# Mutations in a nanobody directed at a Lentzea anti-sigma factor antagonist

A lone cysteine, lying in a loop beside an aspartate, marks the site considered here on an anti-sigma factor antagonist from Lentzea. The rest of the site is mostly helical and mixes serines with hydrophobic side chains. All structures and binding effects described below are computed rather than measured.

Target sequence: MLVVTTAESSGVSTVLTVAGVLDTDGAERLLSRIDRLLGQGRRRLVLDLDGVEFCDSSGVSALVRGHARASAAAGGLRIAAASPQVLKVLKISGLARMFGLKSTVDKLASANTVRS

Starting nanobody sequence: QVQLVESGGGLVQAGGSLRLSCAASGRTFDLPQMGWYRQAPGKQRELVAAILLGGGTNYGDFVKGRFTISRGNAKNTVYLQMNSLSVEDTAVYYCAALTIADFFRNGLRLDVFSYWGQGTQVTVSS

The two are predicted to dock like this:
């Protein structure tokens, strides 16, 4: 089960503290909260994912979609902290930089002989 | 369910330039990586350029600064600007994409692409 707690940080940013499981249901809960904040005009969002125990493809997709929605609202979404599992996934996927996390540059396909 | 459509190929004289475009459609929200591969007759398909959703890029060694990959603002279109073309660049150029779901299904690998376009021919004459 995913728990999302919101608090306004300094300035105009809204911090979402996220704990639990970012699976299909968790992704829906997170996106619903993000959409509600955007509808309220709270469009500069900061996620604290240090409490996220597990994240599957639905969870990562929700993070990317939330970032896109915040950007479309002339705001943004970044990640201030994440658990080791979430960090690993974001770094390996090449998404860490998009969320303002320290990244390993150039995690792209490296050889033309690799296939699916 | 992603479809990739390349455009911009054709005939060009050596030293010339071409700009390839690839538009992704369908369920495209989550394409962490898109790229270009090429295959010349009798050769294996090889990486030309790849770009991450977060902006990182990688190029095949033969590019030597002549080509630039970029993504459009909506991030489901990629471009390949090709300058200083030579006869050795003659090939079919393929757009490729990876989804987040397939990234997980393939064991968290960026070097395995899920979808491929039909290709666009680039022919460089001397």
């Amino acid at each position: 089960m995913l728990v999302v707690t919101t608090a306004e940080s300094s300035g105009v940013s809204t911090v979402l503290t996220v704990a639990g499981v970012l699976d299909t249901d968790g992704a829906e809960r997170l996106l619903s909260r993000i959409d509600r904040l955007l509808g309220q005009g709270r469009r500069r969002l900061v996620l604290d994912l240090d409490g996220v125990e597990f994240c599957d493809s639905s969870g990562v997709s929700a993070l990317v979609r939330g970032h896109a929605r915040a950007s479309a609202a002339a705001g943004g979404l970044r990640i201030a902290a994440a658990s080791p599992q979430v960090l690993k996934v974001l770094k390996i996927s090449g998404l860490a930089r998009m969320f303002g996390l320290k990244s390993t540059v150039d995690k792209l396909a490296s050889a033309n002989t690799v296939r699916s | 369910q992603v479809q990739l459509v390349e455009s911009g190929g054709g005939l060009v004289q050596a030293g010339g330039s071409l700009r390839l475009s690839c538009a992704a459609s369908g369920r495209t929200f989550d394409l962490p990586q898109m790229g270009w591969y090429r295959q010349a007759p009798g050769k294996q398909r090889e990486l030309v350029a790849a770009i991450l959703l977060g902006g990182g890029t990688n190029y095949g060694d033969f590019v030597k600064g002549r080509f630039t990959i970029s993504r459009g603002n909506a991030k489901n279109t990629v471009y390949l600007q090709m300058n200083s073309l030579s006869v050795e660049d003659t090939a079919v150029y393929y757009c490729a994409a990876l989804t987040i779901a397939d990234f997980f299904r393939n064991g968290l690998r960026l070097d395995v692409f899920s979808y491929w376009g039909q290709g666009t021919q680039v022919t460089v004459s001397s």

Residues are numbered sequentially along each chain, without an antibody numbering scheme. Each variant is made from the working design, the best so far, and compared with it.

## F104->L

For binding to the target, F104->L is predicted to be highly detrimental. In the starting design, this CDR3 phenylalanine rests against target D56, S57, V60 and V89, whereas the leucine variant cannot be placed reliably. Leucine is also hydrophobic, which suggests that the size or flat shape of the ring matters. F104 is kept.

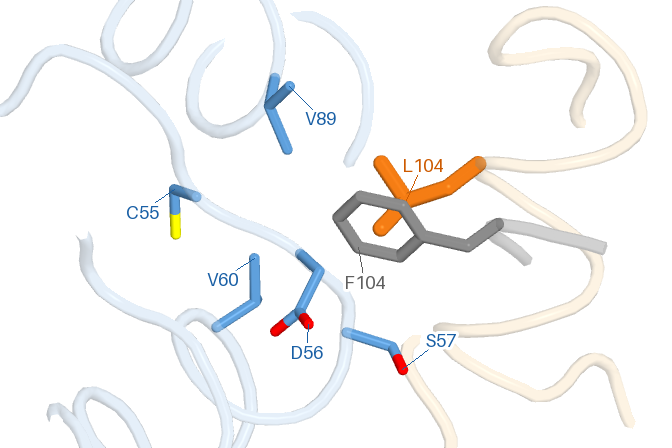
F104->L beside target C55, D56, S57, V60 and V89, with the old side chain in gray, the new one in orange and target residues in blue. Here and below, any dashes link polar atoms that lie close in one sampled model; a bond that most other predictions lack is treated as absent in the text.

## D30->R

Swapping in D30->R is expected to leave the nanobody a much weaker binder. D30, in CDR1, touches target S61 and forms a hydrogen bond with it. Arginine reverses the charge and yields no dependable binding pose. Its length, or repulsion from nearby target R65, may be responsible, and D30 stays.

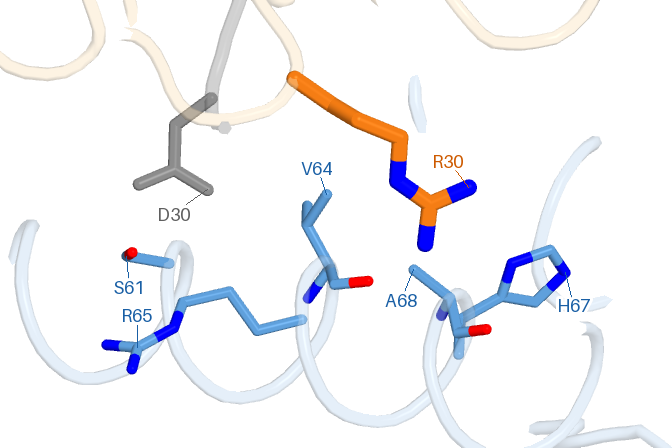
D30->R laid onto the earlier design's pose, near target S61, V64 and R65.

## D30->Y and F103->Q

Together, D30->Y and F103->Q are expected to weaken binding. One replaces the hydrogen-bond partner of target S61 with a bulky ring, and the other puts a polar amide where CDR3 covers target I92 and S93. The resulting complex is uncertain, and either mutation could account for the loss. Neither is retained.

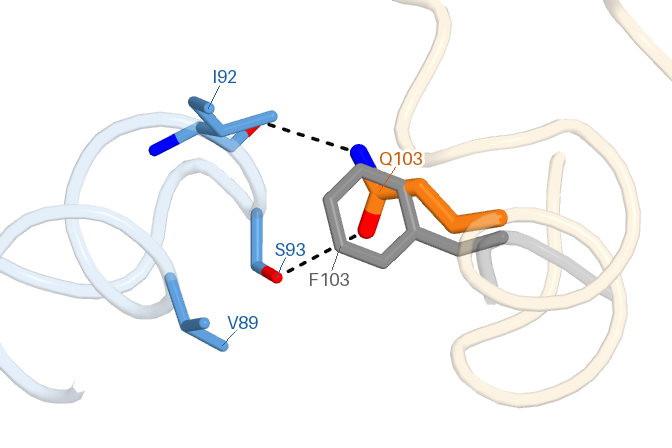
F103->Q with target V89, I92 and S93.

## A101->T and V112->Q

The pair A101->T and V112->Q is computed to be unfavorable for binding. Within CDR3, A101 only grazes target S57 and V112 has no persistent partner, yet the variant lacks a well-defined pose. The contacts do not explain this result, and both mutations are dropped.

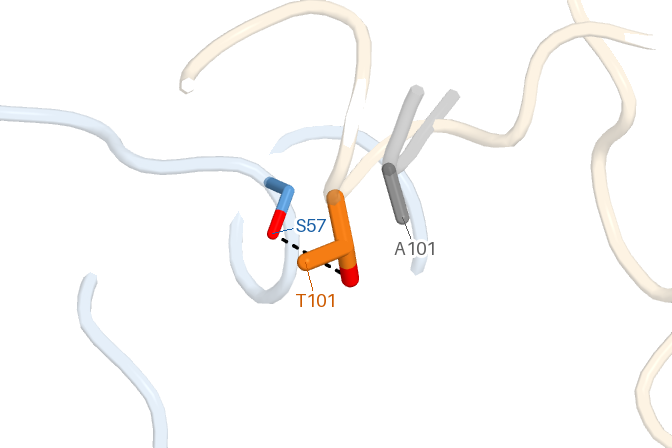
A101->T next to target S57.

## F103->R

The predicted binding of the F103->R variant is far weaker than that of the working design. The phenylalanine lies against target I92 and S93, and with arginine no convincing complex emerges. A flexible, charged side chain is probably a poor cover for the isoleucine, a reading compatible with the earlier variant carrying glutamine here. F103 remains.

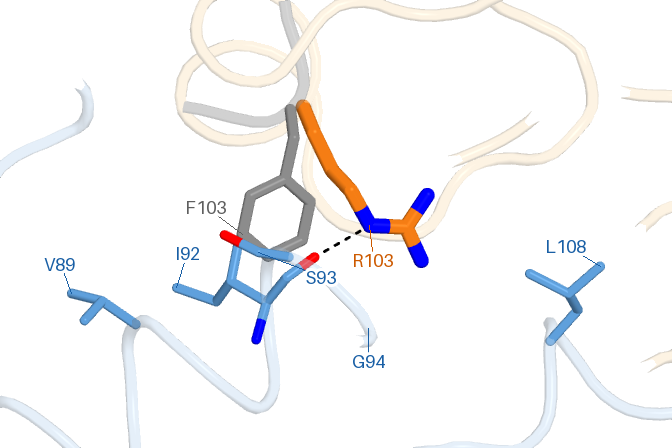
F103->R among target V89, I92, S93, G94 and L108.

## Q33->W

Should Q33->W be made, recognition of the target is predicted to improve. The CDR1 glutamine touches only target L108. Tryptophan keeps that contact, reaches target S93 and L95, and forms a hydrogen bond to the S93 backbone. The indole offers both a broad nonpolar face and an NH donor, which may outweigh the accompanying loss of contact between binder L53, in CDR2, and target V64 and L95. W33 enters the working design.

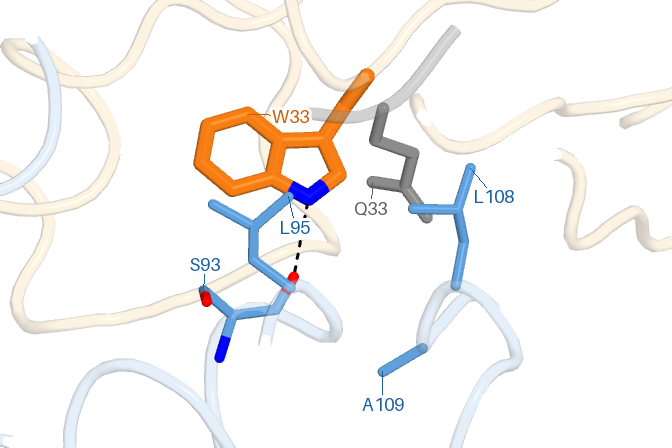
Q33->W with target S93, L95, L108 and A109.

## I100->Q

For modelled binding, I100->Q is severely detrimental. I100, in CDR3, sits on a helical stretch formed by target S57, V60 and S61, while the glutamine variant finds no settled position. Although the serines are polar, this patch appears to prefer a branched hydrocarbon against its valine. I100 is kept.

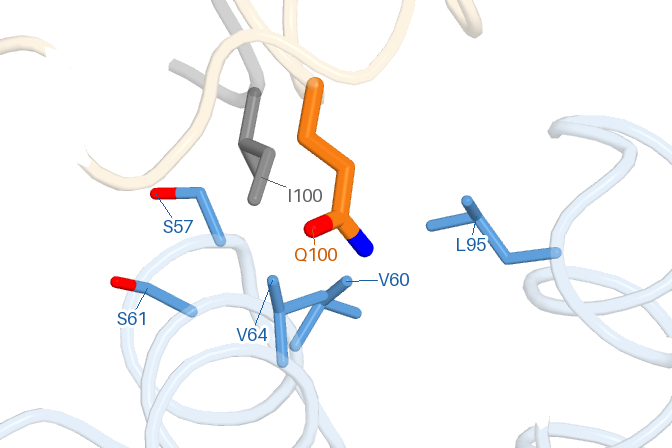
I100->Q laid onto the earlier design's pose, with target S57, V60, S61, V64 and L95.

## D111->N

Introducing D111->N leaves the nanobody, by prediction, about as good a binder as before. This CDR3 aspartate merely brushes target V114. Asparagine makes similarly faint contact with target S110, A111 and V114, and binder I100 gains a contact with target V64. The negative charge seems dispensable at this peripheral position, but without a clear benefit the mutation is not adopted.

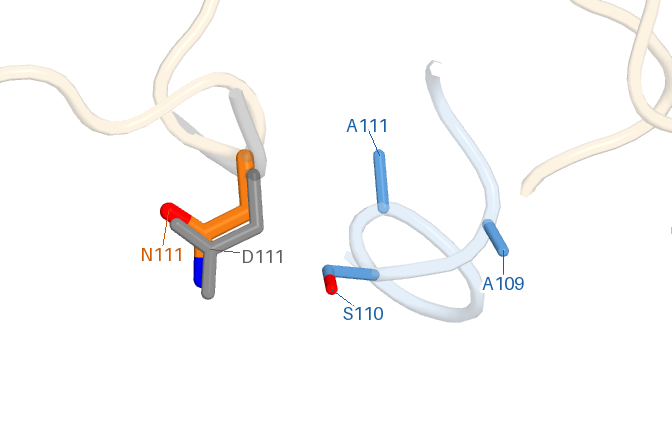
D111->N near target A109, S110 and A111.

## F113->L

F113->L is expected to weaken binding greatly. F113, in CDR3, makes no lasting contact with the target, so direct contacts cannot explain why the variant loses a reliable pose. The ring may support the conformation of the loop from within the nanobody. The working design retains it.

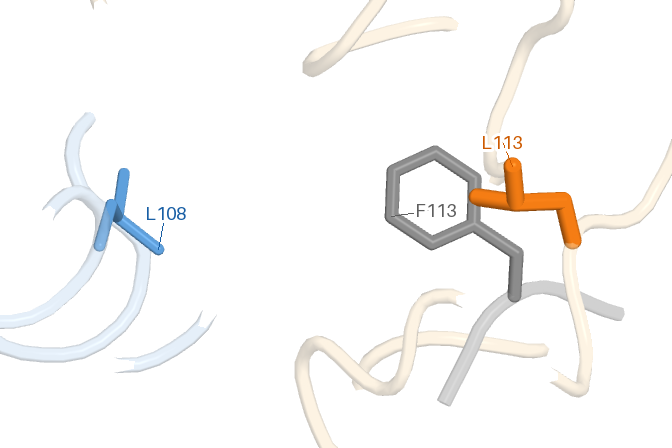
F113->L with target L108.

## I100->N

I100->N is predicted to be strongly unfavorable for binding. Isoleucine's packing against target S57, V60 and S61 again gives way to an uncertain complex. Because amides of two different lengths both fare badly, the loss of nonpolar surface is a likelier cause than length alone. I100 stays.

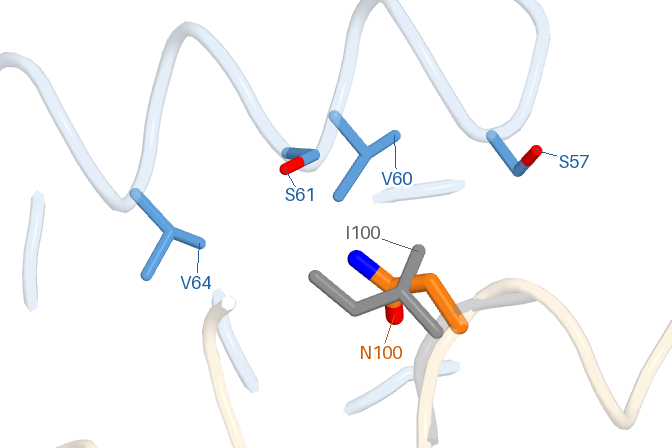
I100->N laid onto the earlier design's pose, beside target S57, V60, S61 and V64.

## P32->L and V112->I

The variant combining P32->L and V112->I has stronger computed binding than the working design. In CDR1, proline touches target L95, while leucine reaches both L95 and S93. Binder position 112 has no stable contact with either valine or isoleucine.

The nanobody also shifts on the target. Binder L53 regains target V64 and L95, whereas W33 loses its backbone hydrogen bond and its packing against S93 and L95. Better nonpolar coverage around target L95 is a plausible reason for the gain, although the effects of the two mutations cannot be separated. Both are carried forward.

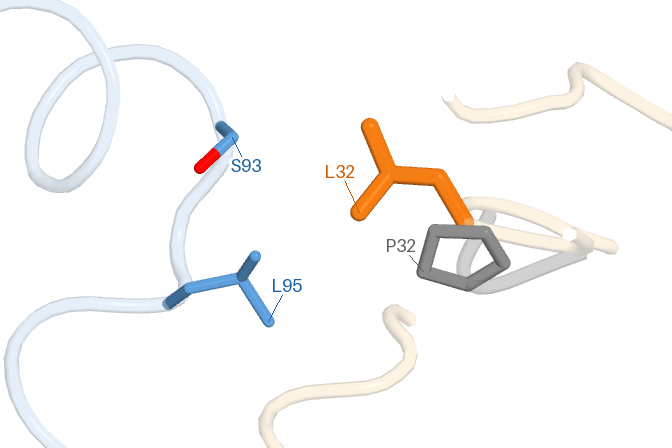
P32->L with target S93 and L95, the old binder being laid onto the new pose.

## D111->R

With D111->R, predicted recognition of the target deteriorates. Neither side chain engages the target consistently, so the contacts give no explanation. Since asparagine is tolerated here in an earlier working design, added bulk or positive charge, perhaps near target R115, is a more likely cause than removal of the acid. D111 is kept.

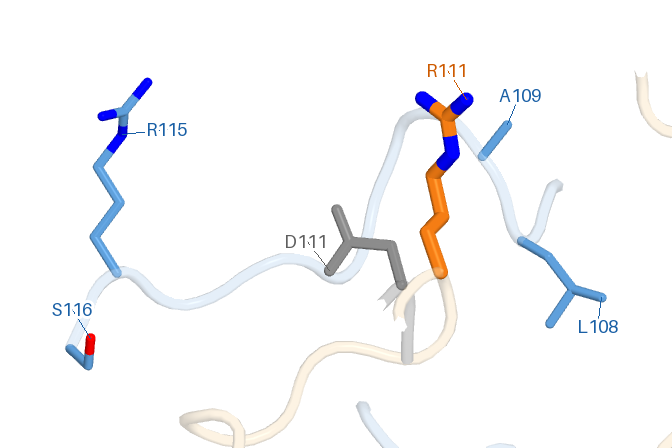
D111->R near target L108, A109, R115 and S116.

## F104->N

For binding to the target, F104->N is modelled as very detrimental. A small amide replaces the ring that spans target D56, S57, V60 and V89, and no trustworthy pose remains. As with leucine, the side chain probably cannot fill the same space, and its polarity would also suit the valines poorly. The mutation is discarded.

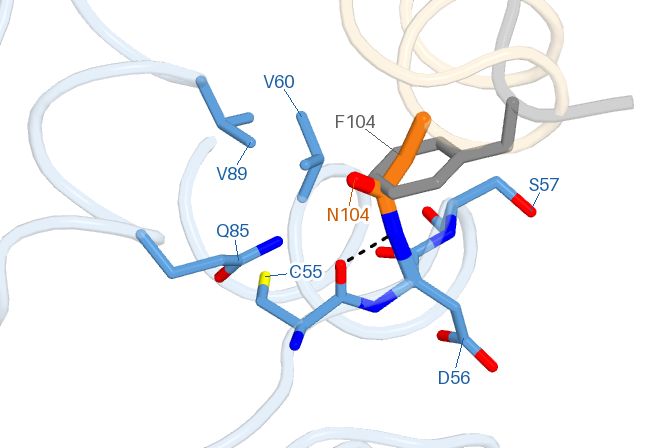
F104->N among target C55, D56, S57, V60, Q85 and V89.

## L108->G

Making L108->G in the nanobody is expected to leave it a far weaker binder. This CDR3 leucine joins binder F103 in covering target I92, while glycine maintains no contact. Both the lost hydrophobic packing and a more flexible loop could contribute. Binder L108 is retained.

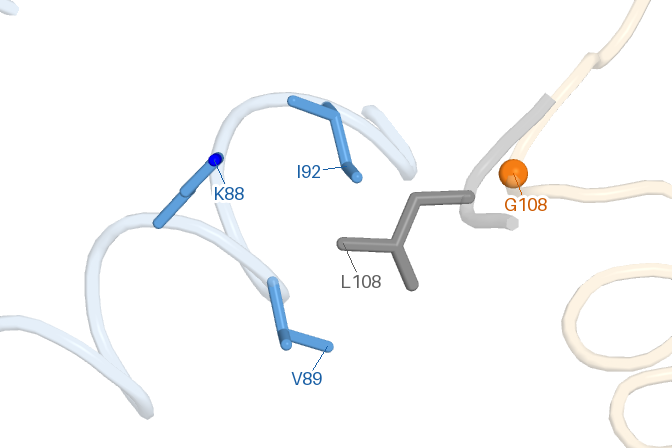
Binder L108->G beside target K88, V89 and I92.

## F29->I and F104->I

F29->I with F104->I is expected to weaken binding sharply. F29, in CDR1, lightly touches target S61 and R65, while F104 occupies its patch around target V60 and V89. With both rings removed, the placement of the nanobody becomes doubtful. The other substitutions of F104 make that position the likelier cause, but a contribution from F29->I cannot be excluded. Both phenylalanines stay.

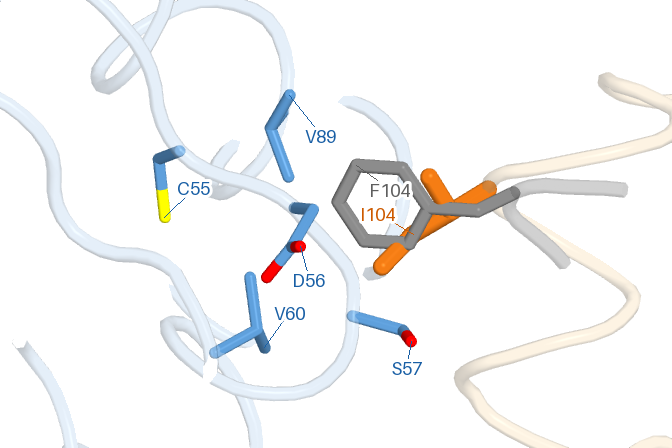
F104->I laid onto the earlier design's pose, with target C55, D56, S57, V60 and V89.

## W33->S

W33->S is computed to be favorable for binding. Since the shift that accompanies P32->L and V112->I, the tryptophan has no sustained target contact, and serine makes none either. Contacts therefore do not account for the gain. One possibility is that an indole useful in the earlier pose is merely surplus bulk in the present one. S33 joins the working design.

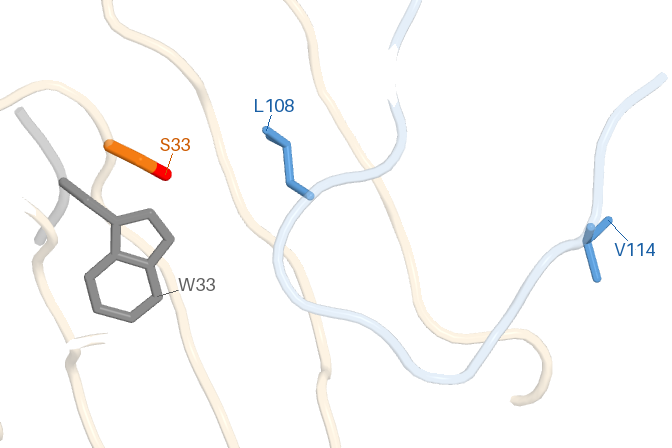
W33->S with target L108 and V114.

## L110->Y

The modelled binding of the L110->Y variant is weaker than that of the working design. The CDR3 leucine lies against target L108, whereas tyrosine forms a hydrogen bond to the backbone of target I92. The nanobody moves, separating binder L32 from target S93 and binder F104 from target D56. The new bond apparently fails to repay the lost packing, and L110 is kept.

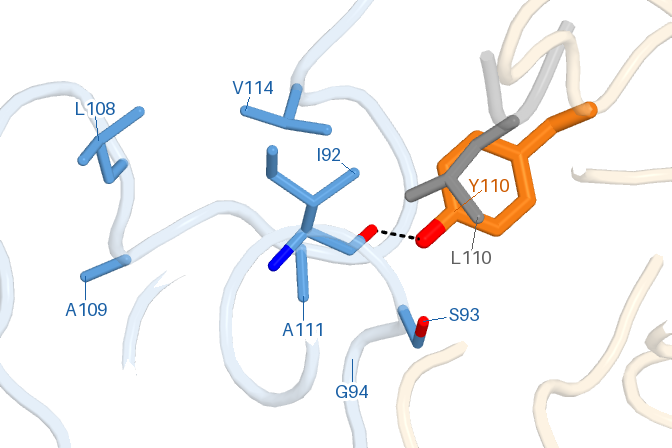
L110->Y near target I92, S93, G94 and L108.

## The design carrying P32->L, Q33->S and V112->I

The best design overall carries P32->L, Q33->S (reached through tryptophan) and V112->I. It is predicted to bind far better than the starting nanobody, and its interface is modelled with confidence.

Final sequence: QVQLVESGGGLVQAGGSLRLSCAASGRTFDLLSMGWYRQAPGKQRELVAAILLGGGTNYGDFVKGRFTISRGNAKNTVYLQMNSLSVEDTAVYYCAALTIADFFRNGLRLDIFSYWGQGTQVTVSS

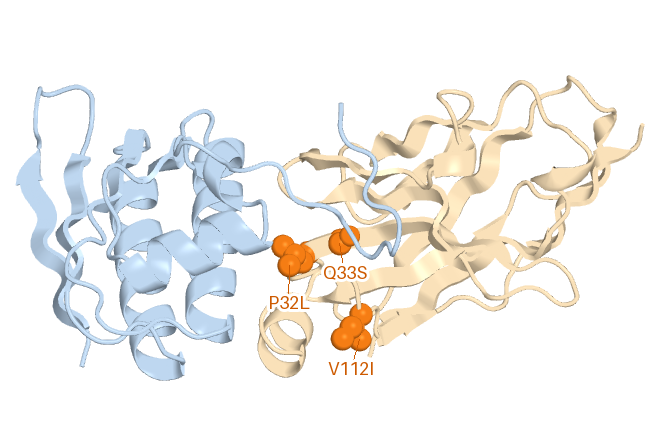
The final complex, with the target in pale blue, the binder in pale orange and the side chains that differ from the start as orange spheres.

The predictions favor a binder that meets this target with a largely hydrophobic CDR3. They support a branched nonpolar residue at position 100 against target S57, V60 and S61, and phenylalanine at 104 across target D56, S57, V60 and V89. Binder F103 and L108 together cover target I92, and binder L110 meets target L108. From the other loops, L32 and L53 converge on target L95, while F29 rests against target R65.

Away from these contacts, the predictions favor keeping D30 and F113 and, once L32 and I112 are present, serine over tryptophan at 33. They disfavor polar or charged replacements at 100, 103 and 104, smaller aliphatic residues at 104, glycine at binder position 108, and arginine at 30 or 111. They also weigh against tyrosine at 110, where an added hydrogen bond comes at the expense of existing packing.